Engineer: The target is the GRAM domain-containing protein from Bacillus.
Target sequence: MGLKEQAMKDFQEKISSTECIQGMITTYYEIQNGVSGLVGIANANSTPVKGILAYTEQQLLFYSEILGNLPISLQIPYYQINKIKETKHVFALFKTFPAIAVFHQEQEIFTTLGNEEEFIRLQAFFEKIKLISTN
Starting nanobody: QVQLVESGGGLVQAGGSLRLSCAASGFTSRILPYYWYRQAPGKEREWVAAIAAETGTTRYADSVKGRFTISRDNAKNTVYLQMNSLKPEDTAVYYCNVIAQTPSGRLYAYWGQGTQVTVSA

Predicted structure:
Amino acid sequence: MGLKEQAMKDFQEKISSTECIQGMITTYYEIQNGVSGLVGIANANSTPVKGILAYTEQQLLFYSEILGNLPISLQIPYYQINKIKETKHVFALFKTFPAIAVFHQEQEIFTTLGNEEEFIRLQAFFEKIKLISTN
Amino acid sequence: QVQLVESGGGLVQAGGSLRLSCAASGFTSRILPYYWYRQAPGKEREWVAAIAAETGTTRYADSVKGRFTISRDNAKNTVYLQMNSLKPEDTAVYYCNVIAQTPSGRLYAYWGQGTQVTVSA
Repeated sequence: MGLKEQAMKDFQEKISSTECIQGMITTYYEIQNGVSGLVGIANANSTPVKGILAYTEQQLLFYSEILGNLPISLQIPYYQINKIKETKHVFALFKTFPAIAVFHQEQEIFTTLGNEEEFIRLQAFFEKIKLISTN
Repeated sequence: QVQLVESGGGLVQAGGSLRLSCAASGFTSRILPYYWYRQAPGKEREWVAAIAAETGTTRYADSVKGRFTISRDNAKNTVYLQMNSLKPEDTAVYYCNVIAQTPSGRLYAYWGQGTQVTVSA
């Protein structure tokens, strides 16, 4: 069973009966490093995880399976989003790629790891969300 | 404050065993999985094993199946990696990794500093 099929099952369990998935795209999500009490930590940046990003009338949804087939998901209602912008972000091994940052309480980073054609599609995905969430 | 501290690494002869520990402390977030990764000199970091914190479901990389066993002690927030039948190619720095989730659903990754395992021929 493919990642998109598993993501759709997860999303359908989480959206309301009147809510519809209006679009989906494959992207990479950066799990941010948490604050550690270890002094001088130069932890390797987290490797971005491949997943499915989707949107509805009310929210952004993300689904992935992290290594070991453990599912993870995010729900970000539009009313919690302050800003969506493009940025250049530093990832694992000090590689910098174009990314879309979604700001709510903190930032969520989505990227296509330098693939230009995929990034154009990711930009278009988020332009639709900006139109929906302009209120 | 959140800490992950690995221990149990060392020098061992091929065919020997080691048990690694990773003590997790200071977490106020829900721990989802524990992972072990390893990185040999000049190679990319590779996944070794995973255990789901709540269900105890385990997964292993093909290169270690049947030789390594991951386990956890919920009372101590500690994960273990029992490594048996060690081979020279198991030589690496071994890292503990945790993904935790806040009540708002935000995910955070935490990494330990690593512990060296060296397997001599």
Every structure and every effect on binding discussed here is computed; none has been measured. The first step is Y108F/A109G. What do the old residues do?

Analyst: Counting straight along the chain rather than by an antibody scheme, these are neighbours in CDR3. Tyr108 lies against the target's Gln32 and Gly34, and Ala109 pairs backbone to backbone with the same two residues. The double mutation is predicted to be harmful, so the starting design remains the parent. Neither new residue settles into a reliable position in the model. Glycine is more flexible than alanine, which may loosen this paired stretch, but the step cannot separate the two changes.

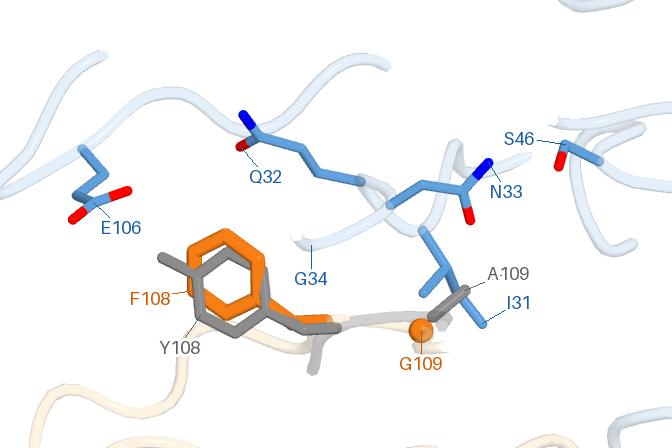
Y108F/A109G, with the old side chains in gray, the new ones in orange and target residues in blue, including Gln32, Gly34 and Glu106. Dashes in these pictures mark polar contacts in a single prediction; the discussion ignores those that don't recur across predictions.

Engineer: From the same parent, the next step is R106W/A109L. What is at stake?

Analyst: Arg106, also in CDR3, rests on the target's Glu106 and forms a salt bridge with its Glu108. Ala109 provides the backbone pairing just described. This step scores far below the parent and is dropped. The model gives no dependable placement for Trp106 or Leu109. Trading a positive charge for a bulky, mostly nonpolar ring beside two acids probably contributes, though Leu109 may share the blame.

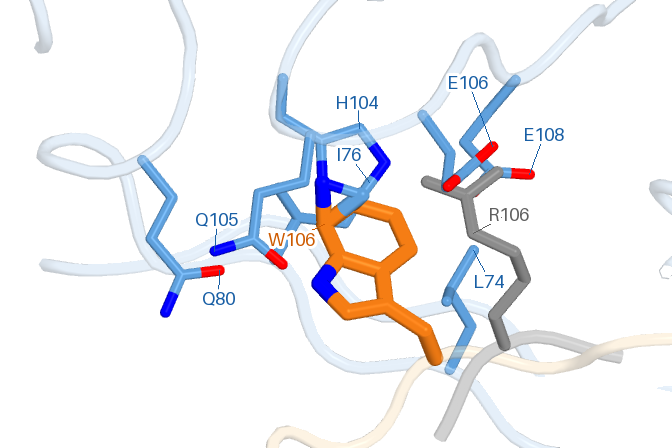
R106W beside the target's Gln105, Glu106 and Glu108.

Engineer: Then S104M, alone. Does Ser104 touch anything?

Analyst: Not steadily; this CDR3 serine has no lasting contact with the target. The mutation is predicted to be harmless, with no real gain, and the parent stays. Met104 finds no steady partner either. Small shifts appear elsewhere: the binder's Arg106 adds a salt bridge with the target's Glu106, while Val2 loses a backbone hydrogen bond to Ser36. A side chain that meets little on either side of the change plausibly matters little.

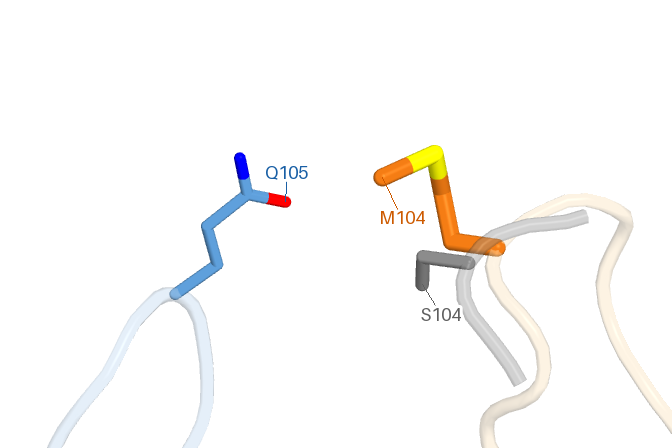
S104M near the target's Gln105.

Engineer: What about I99S, at the start of CDR3?

Analyst: Ile99 sits on the target's Ile31 and Ile66, a greasy patch. Replacing it is expected to hurt badly, and the parent is unchanged. Ser99 has no trustworthy position in the model. A small polar side chain probably cannot replace the nonpolar contact that isoleucine makes with two other isoleucines.

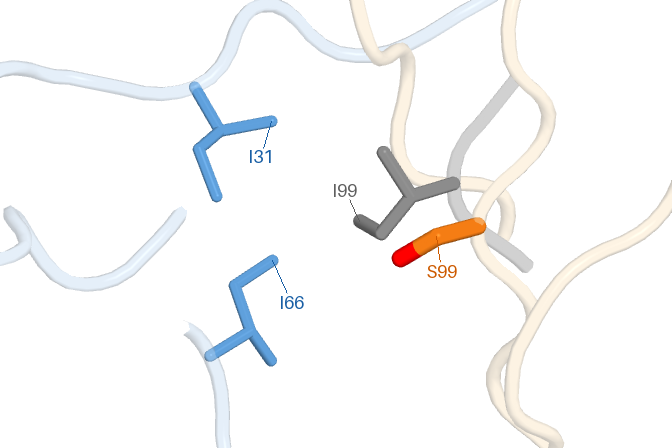
I99S near the target's Ile31 and Ile66.

Engineer: Next, Y35W/R106K: one aromatic for another in CDR1, one positive charge for another in CDR3.

Analyst: Tyr35 covers the target's Ile66 and Leu67, while Arg106 contacts Glu106 and bridges to Glu108. The pair scores level with the parent, so it isn't adopted. Trp35 covers the same two residues. Lys106 keeps the salt bridge with Glu108 and adds hydrogen bonds to Gln32 and the backbone of Gln107. Preserved aromatic character and charge may explain the even result.

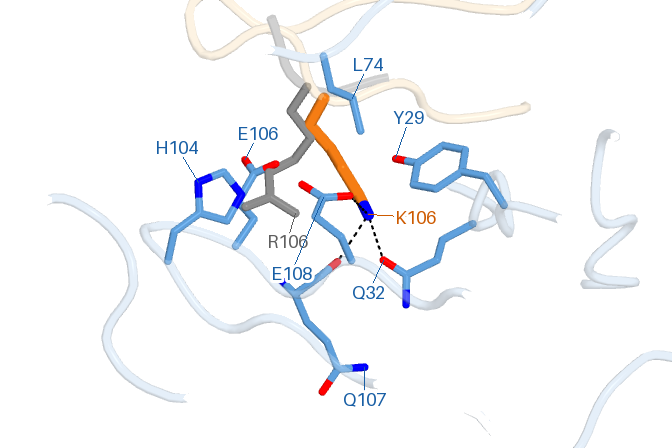
R106K among the target's Gln32, Glu106, Gln107 and Glu108.

Engineer: Now R106S, which removes that positive charge altogether.

Analyst: Arg106 is still the residue holding the salt bridge with the target's Glu108. Even so, the mutation is predicted to be helpful, and the design carrying Ser106 becomes the parent. Ser106 hydrogen-bonds to the target's Glu106 and Glu108. Around it, Gln101 reaches the backbone of Ser73, Ser104 now meets Gln105, and Leu107 meets Tyr29; Gln3 leaves Gly37 and Ile99 leaves Ile66. A short polar side chain evidently can serve the acids in this model, but the contacts don't settle why it beats arginine.

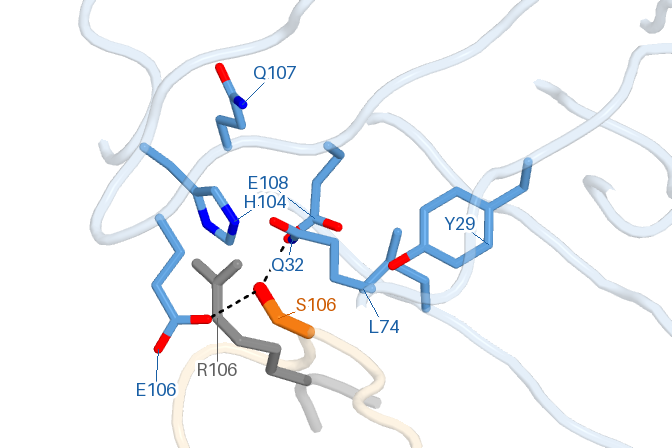
R106S among the target's Tyr29, Glu106 and Glu108.

Engineer: With Ser106 in the parent, S106L swaps it for a nonpolar side chain. What follows?

Analyst: Ser106 would give up its hydrogen bonds to the target's two glutamates. The result falls far below the parent, which stays. Leu106 cannot be placed with confidence. Leucine cannot hydrogen-bond through its side chain, a likely handicap next to two charged acids.

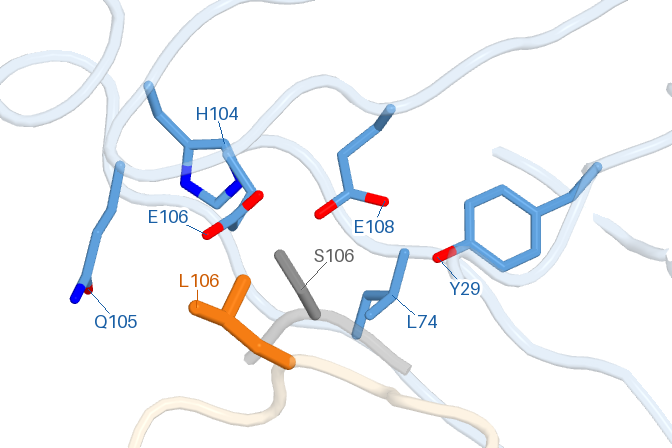
S106L near the target's Leu74, Glu106 and Glu108.

Engineer: The next step is broader: Y35W/A50W/S106H.

Analyst: In the parent, Tyr35 covers Ile66 and Leu67 and hydrogen-bonds to the backbone of Leu67. Ala50, in CDR2, only grazes Leu70, and Ser106 bonds to the two glutamates. Together the mutations are expected to make no real difference, so the parent stands. Trp35 and Trp50 now both lie on Leu70, and His106 keeps a hydrogen bond to Glu108 while touching Gln32 and Glu106. Arg59 loses Gly68, however, and Leu107 trades Tyr29 and Ile31 for Leu74. The added nonpolar contact may simply be offset by those losses.

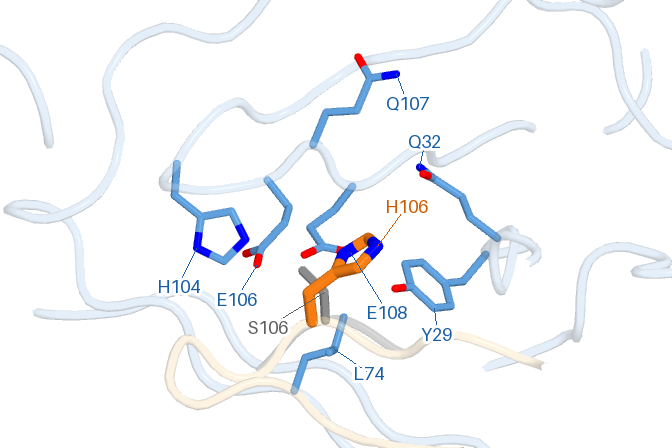
S106H among the target's Gln32, Glu106 and Glu108.

Engineer: S104M returns, this time as S104M/G105I.

Analyst: Ser104 now touches the target's Gln105, and the binder's Gly105 just brushes Leu74. The pair is predicted to be severely harmful and is rejected. Met104 has only faint contact with Gln75 and Gln80, and Ile105 only grazes its surroundings, including Glu106 and Glu108. Ser106 also loses its hydrogen bond to Glu106. A bulky nonpolar residue in glycine's place may crowd this polar area, though S104M was harmless only in the earlier parent, so its share is uncertain.

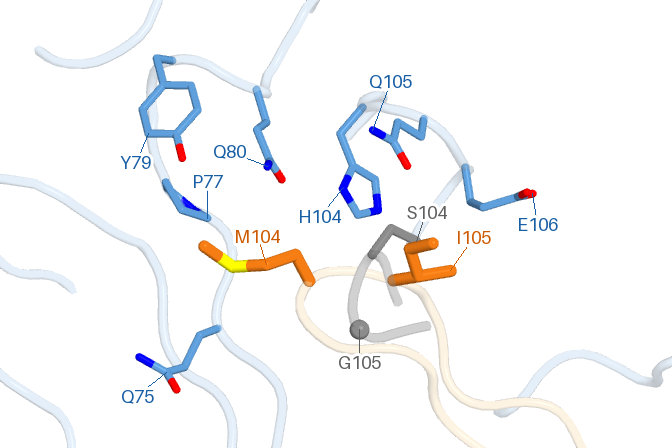
S104M/G105I near the target's Gln75, Gln80, Gln105 and Glu106.

Engineer: And S104L/Y108E?

Analyst: Ser104 meets Gln105; Tyr108 lies on Gln32, Gly34 and the target's Glu106. This step scores far below the parent, which is kept. Neither replacement has a reliable modelled position. Glu108 on the binder would bring negative charge towards the target's Glu106, a probable source of repulsion, but Leu104 changes at the same time.

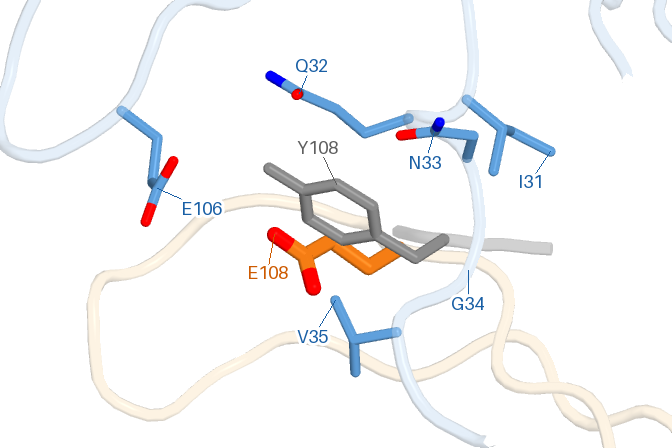
Y108E near the target's Gln32, Gly34 and Glu106.

Engineer: G105K/Y108F comes next.

Analyst: Gly105 barely meets Leu74, and Tyr108 has the contacts just listed. The combination is expected to hurt, and the parent holds. Lys105 gains only slight contact with Ser73 and Leu74. Phe108 stays on Gly34 and Glu106 but leaves Gln32, where Leu107 also loses its backbone pairing. Ser106 loses its bond to Glu106. Exchanging glycine for a long side chain may disturb the loop; Y108F needs testing alone.

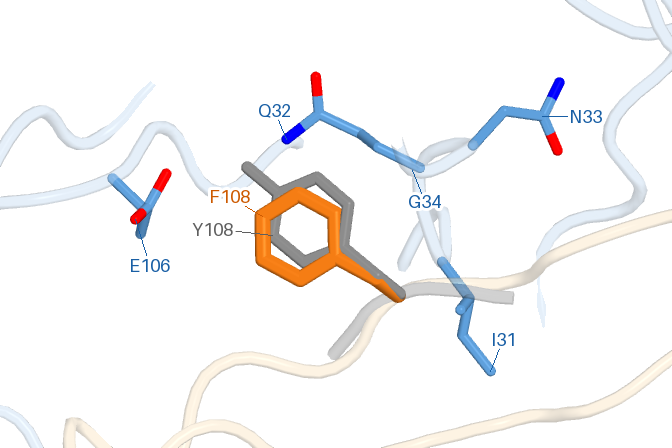
Y108F, from the step G105K/Y108F, near the target's Gln32, Gly34 and Glu106.

Engineer: Here is that test: Y108F by itself, on the same parent.

Analyst: Tyr108 differs from phenylalanine only by its hydroxyl. Removing it is predicted to be harmless, and the parent remains. Phe108 rests on the same Gln32, Gly34 and Glu106, although Ser106 again loses its bond to Glu106. The ring appears to supply most of what Tyr108 offers. By comparison, G105K looks like the costly half of the previous step.

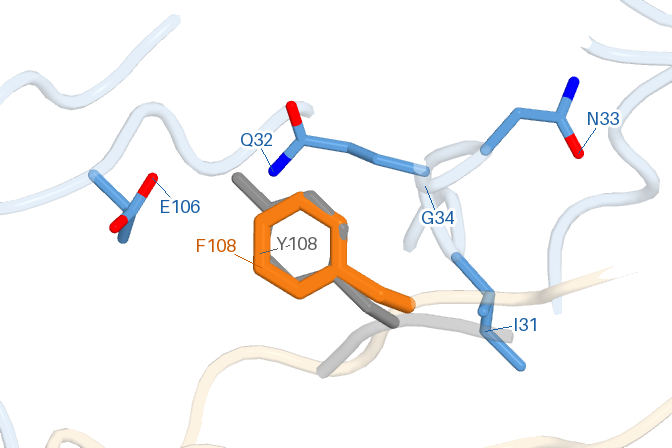
Y108F alone, near the target's Gln32, Gly34 and Glu106.

Engineer: Now a triple: Y35S/R59Y/S106N.

Analyst: Tyr35 covers Ile66 and Leu67, Arg59 in CDR2 bonds to the backbone of Gly68, and Ser106 bonds to the two glutamates. The triple scores below the parent and is set aside. Ser35 scarcely reaches Leu67, and Tyr59 scarcely reaches Asn69 and Leu70. Asn106 still hydrogen-bonds to Glu108, and to His104. Losing the aromatic cover over nonpolar residues is a likely cost, but no single mutation can be blamed.

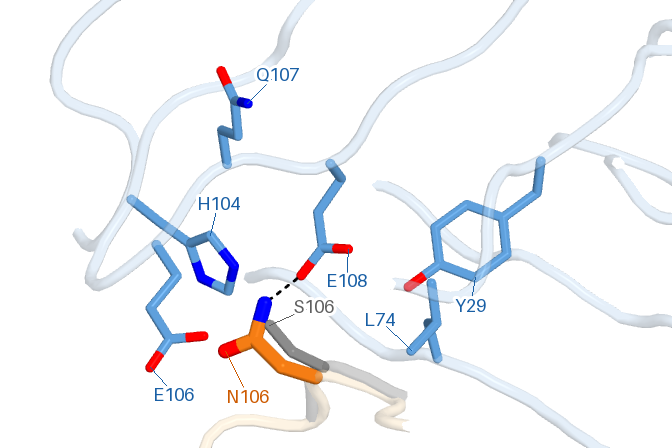
S106N near the target's His104, Glu106 and Glu108.

Engineer: Another triple, S106Y/L107A/Y108W, rewrites the middle of CDR3.

Analyst: Ser106 holds the glutamates and Tyr108 covers Gln32, Gly34 and Glu106. Between them, Leu107 lies on Tyr29, Ile31 and Ile72, and its backbone bonds to Tyr29 and Gln32. The outcome is a large predicted loss, and the parent survives. None of the new residues is placed convincingly. Alanine offers much less nonpolar surface than leucine, which may matter at 107, but the three effects are inseparable.

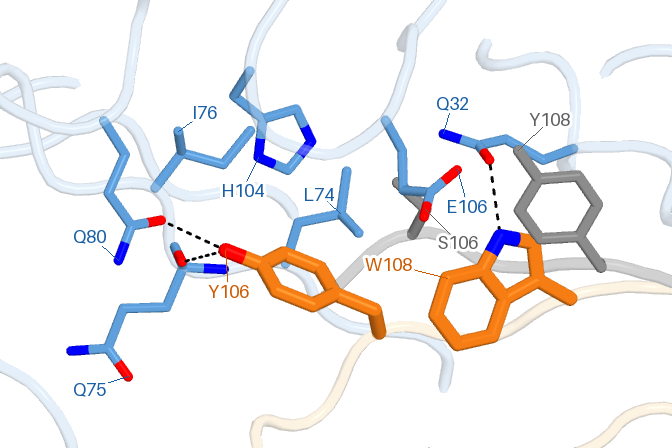
S106Y/Y108W near the target's Gln32, His104 and Glu106.

Engineer: What of L107Y/Y108L, which moves the aromatic ring one place along?

Analyst: The old contacts are the ones just described for Leu107 and Tyr108. This pair is expected to help, and it gives a new parent. Tyr107 lies along Ile31, Ile72, Ser73 and Leu74, and its side chain bonds to the backbone of Ser73. Leu108 keeps Gln32 and Gly34. Elsewhere, Arg59 now bonds to the backbone of Leu67, while Trp47 loses contact with Leu67. A large aromatic with a hydroxyl plausibly suits this mixed strip, though the credit belongs to the pair.

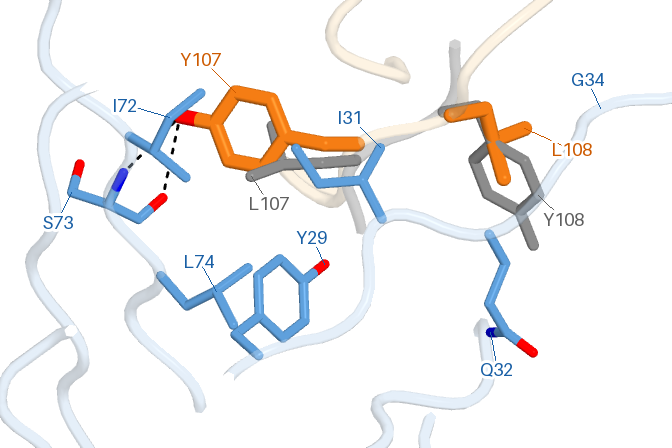
L107Y/Y108L near the target's Ile31, Gln32, Ile72, Ser73 and Leu74.

Engineer: From that parent, P33A/L108K/A109S.

Analyst: Pro33, in CDR1, lies on Ile66 and Leu70; Leu108 touches Gln32 and Gly34; Ala109 pairs through its backbone with those same two. The triple scores above the parent and replaces it. Ala33 has only slight contact, but Lys108 forms a salt bridge with the target's Glu106, and Ser109 keeps the backbone pairing. Ile99 also regains Ile66, while Trp111 loses a hydrogen bond to Asn33. Opposite charges at 108 are a likely benefit, not an isolated one.

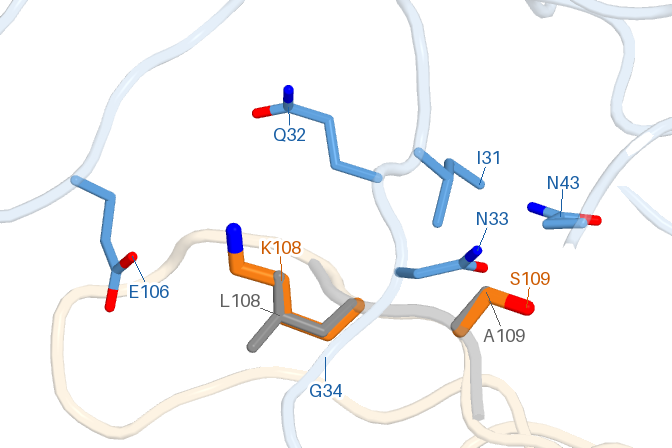
L108K/A109S near the target's Gln32, Gly34 and Glu106.

Engineer: Where does that leave the design?

Analyst: This last parent is the overall best, predicted to be far better than the start. It carries P33A, R106S, L107Y, Y108K and A109S, and its modelled interface is confident.
Final nanobody: QVQLVESGGGLVQAGGSLRLSCAASGFTSRILAYYWYRQAPGKEREWVAAIAAETGTTRYADSVKGRFTISRDNAKNTVYLQMNSLKPEDTAVYYCNVIAQTPSGSYKSYWGQGTQVTVSA

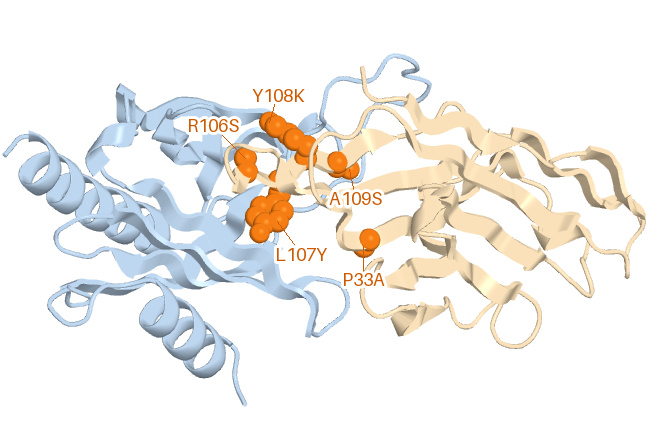
The whole final complex, with the target in pale blue, the binder in pale orange and the side chains that differ from the start as orange spheres.

Engineer: What, then, does this target want from a binder?

Analyst: The predictions favor a CDR3 that alternates its chemistry. Position 99 needs a nonpolar side chain against Ile31 and Ile66; serine there, tested alone, is very costly. Position 106 favors a small polar residue facing Glu106 and Glu108. Serine beats arginine and leucine fails, while the other replacements there came with partners. Position 107 appears to suit tyrosine, along Ile31 to Leu74. Position 108 tolerates losing tyrosine's hydroxyl, and lysine looks promising opposite Glu106, whereas a negative charge is best avoided.

Position 109 should keep its backbone pairing with Gln32 and Gly34; alanine and serine are compatible with that, while glycine and leucine appear only in losing combinations. Glycine is the safer choice at 105. At 35, an aromatic over Ile66 and Leu67 seems preferable to serine, though every change there was made alongside others.

The broad advice is to match the nonpolar strip with nonpolar or aromatic side chains, meet the glutamates with polar or positive ones, and avoid bulky nonpolar groups beside those acids.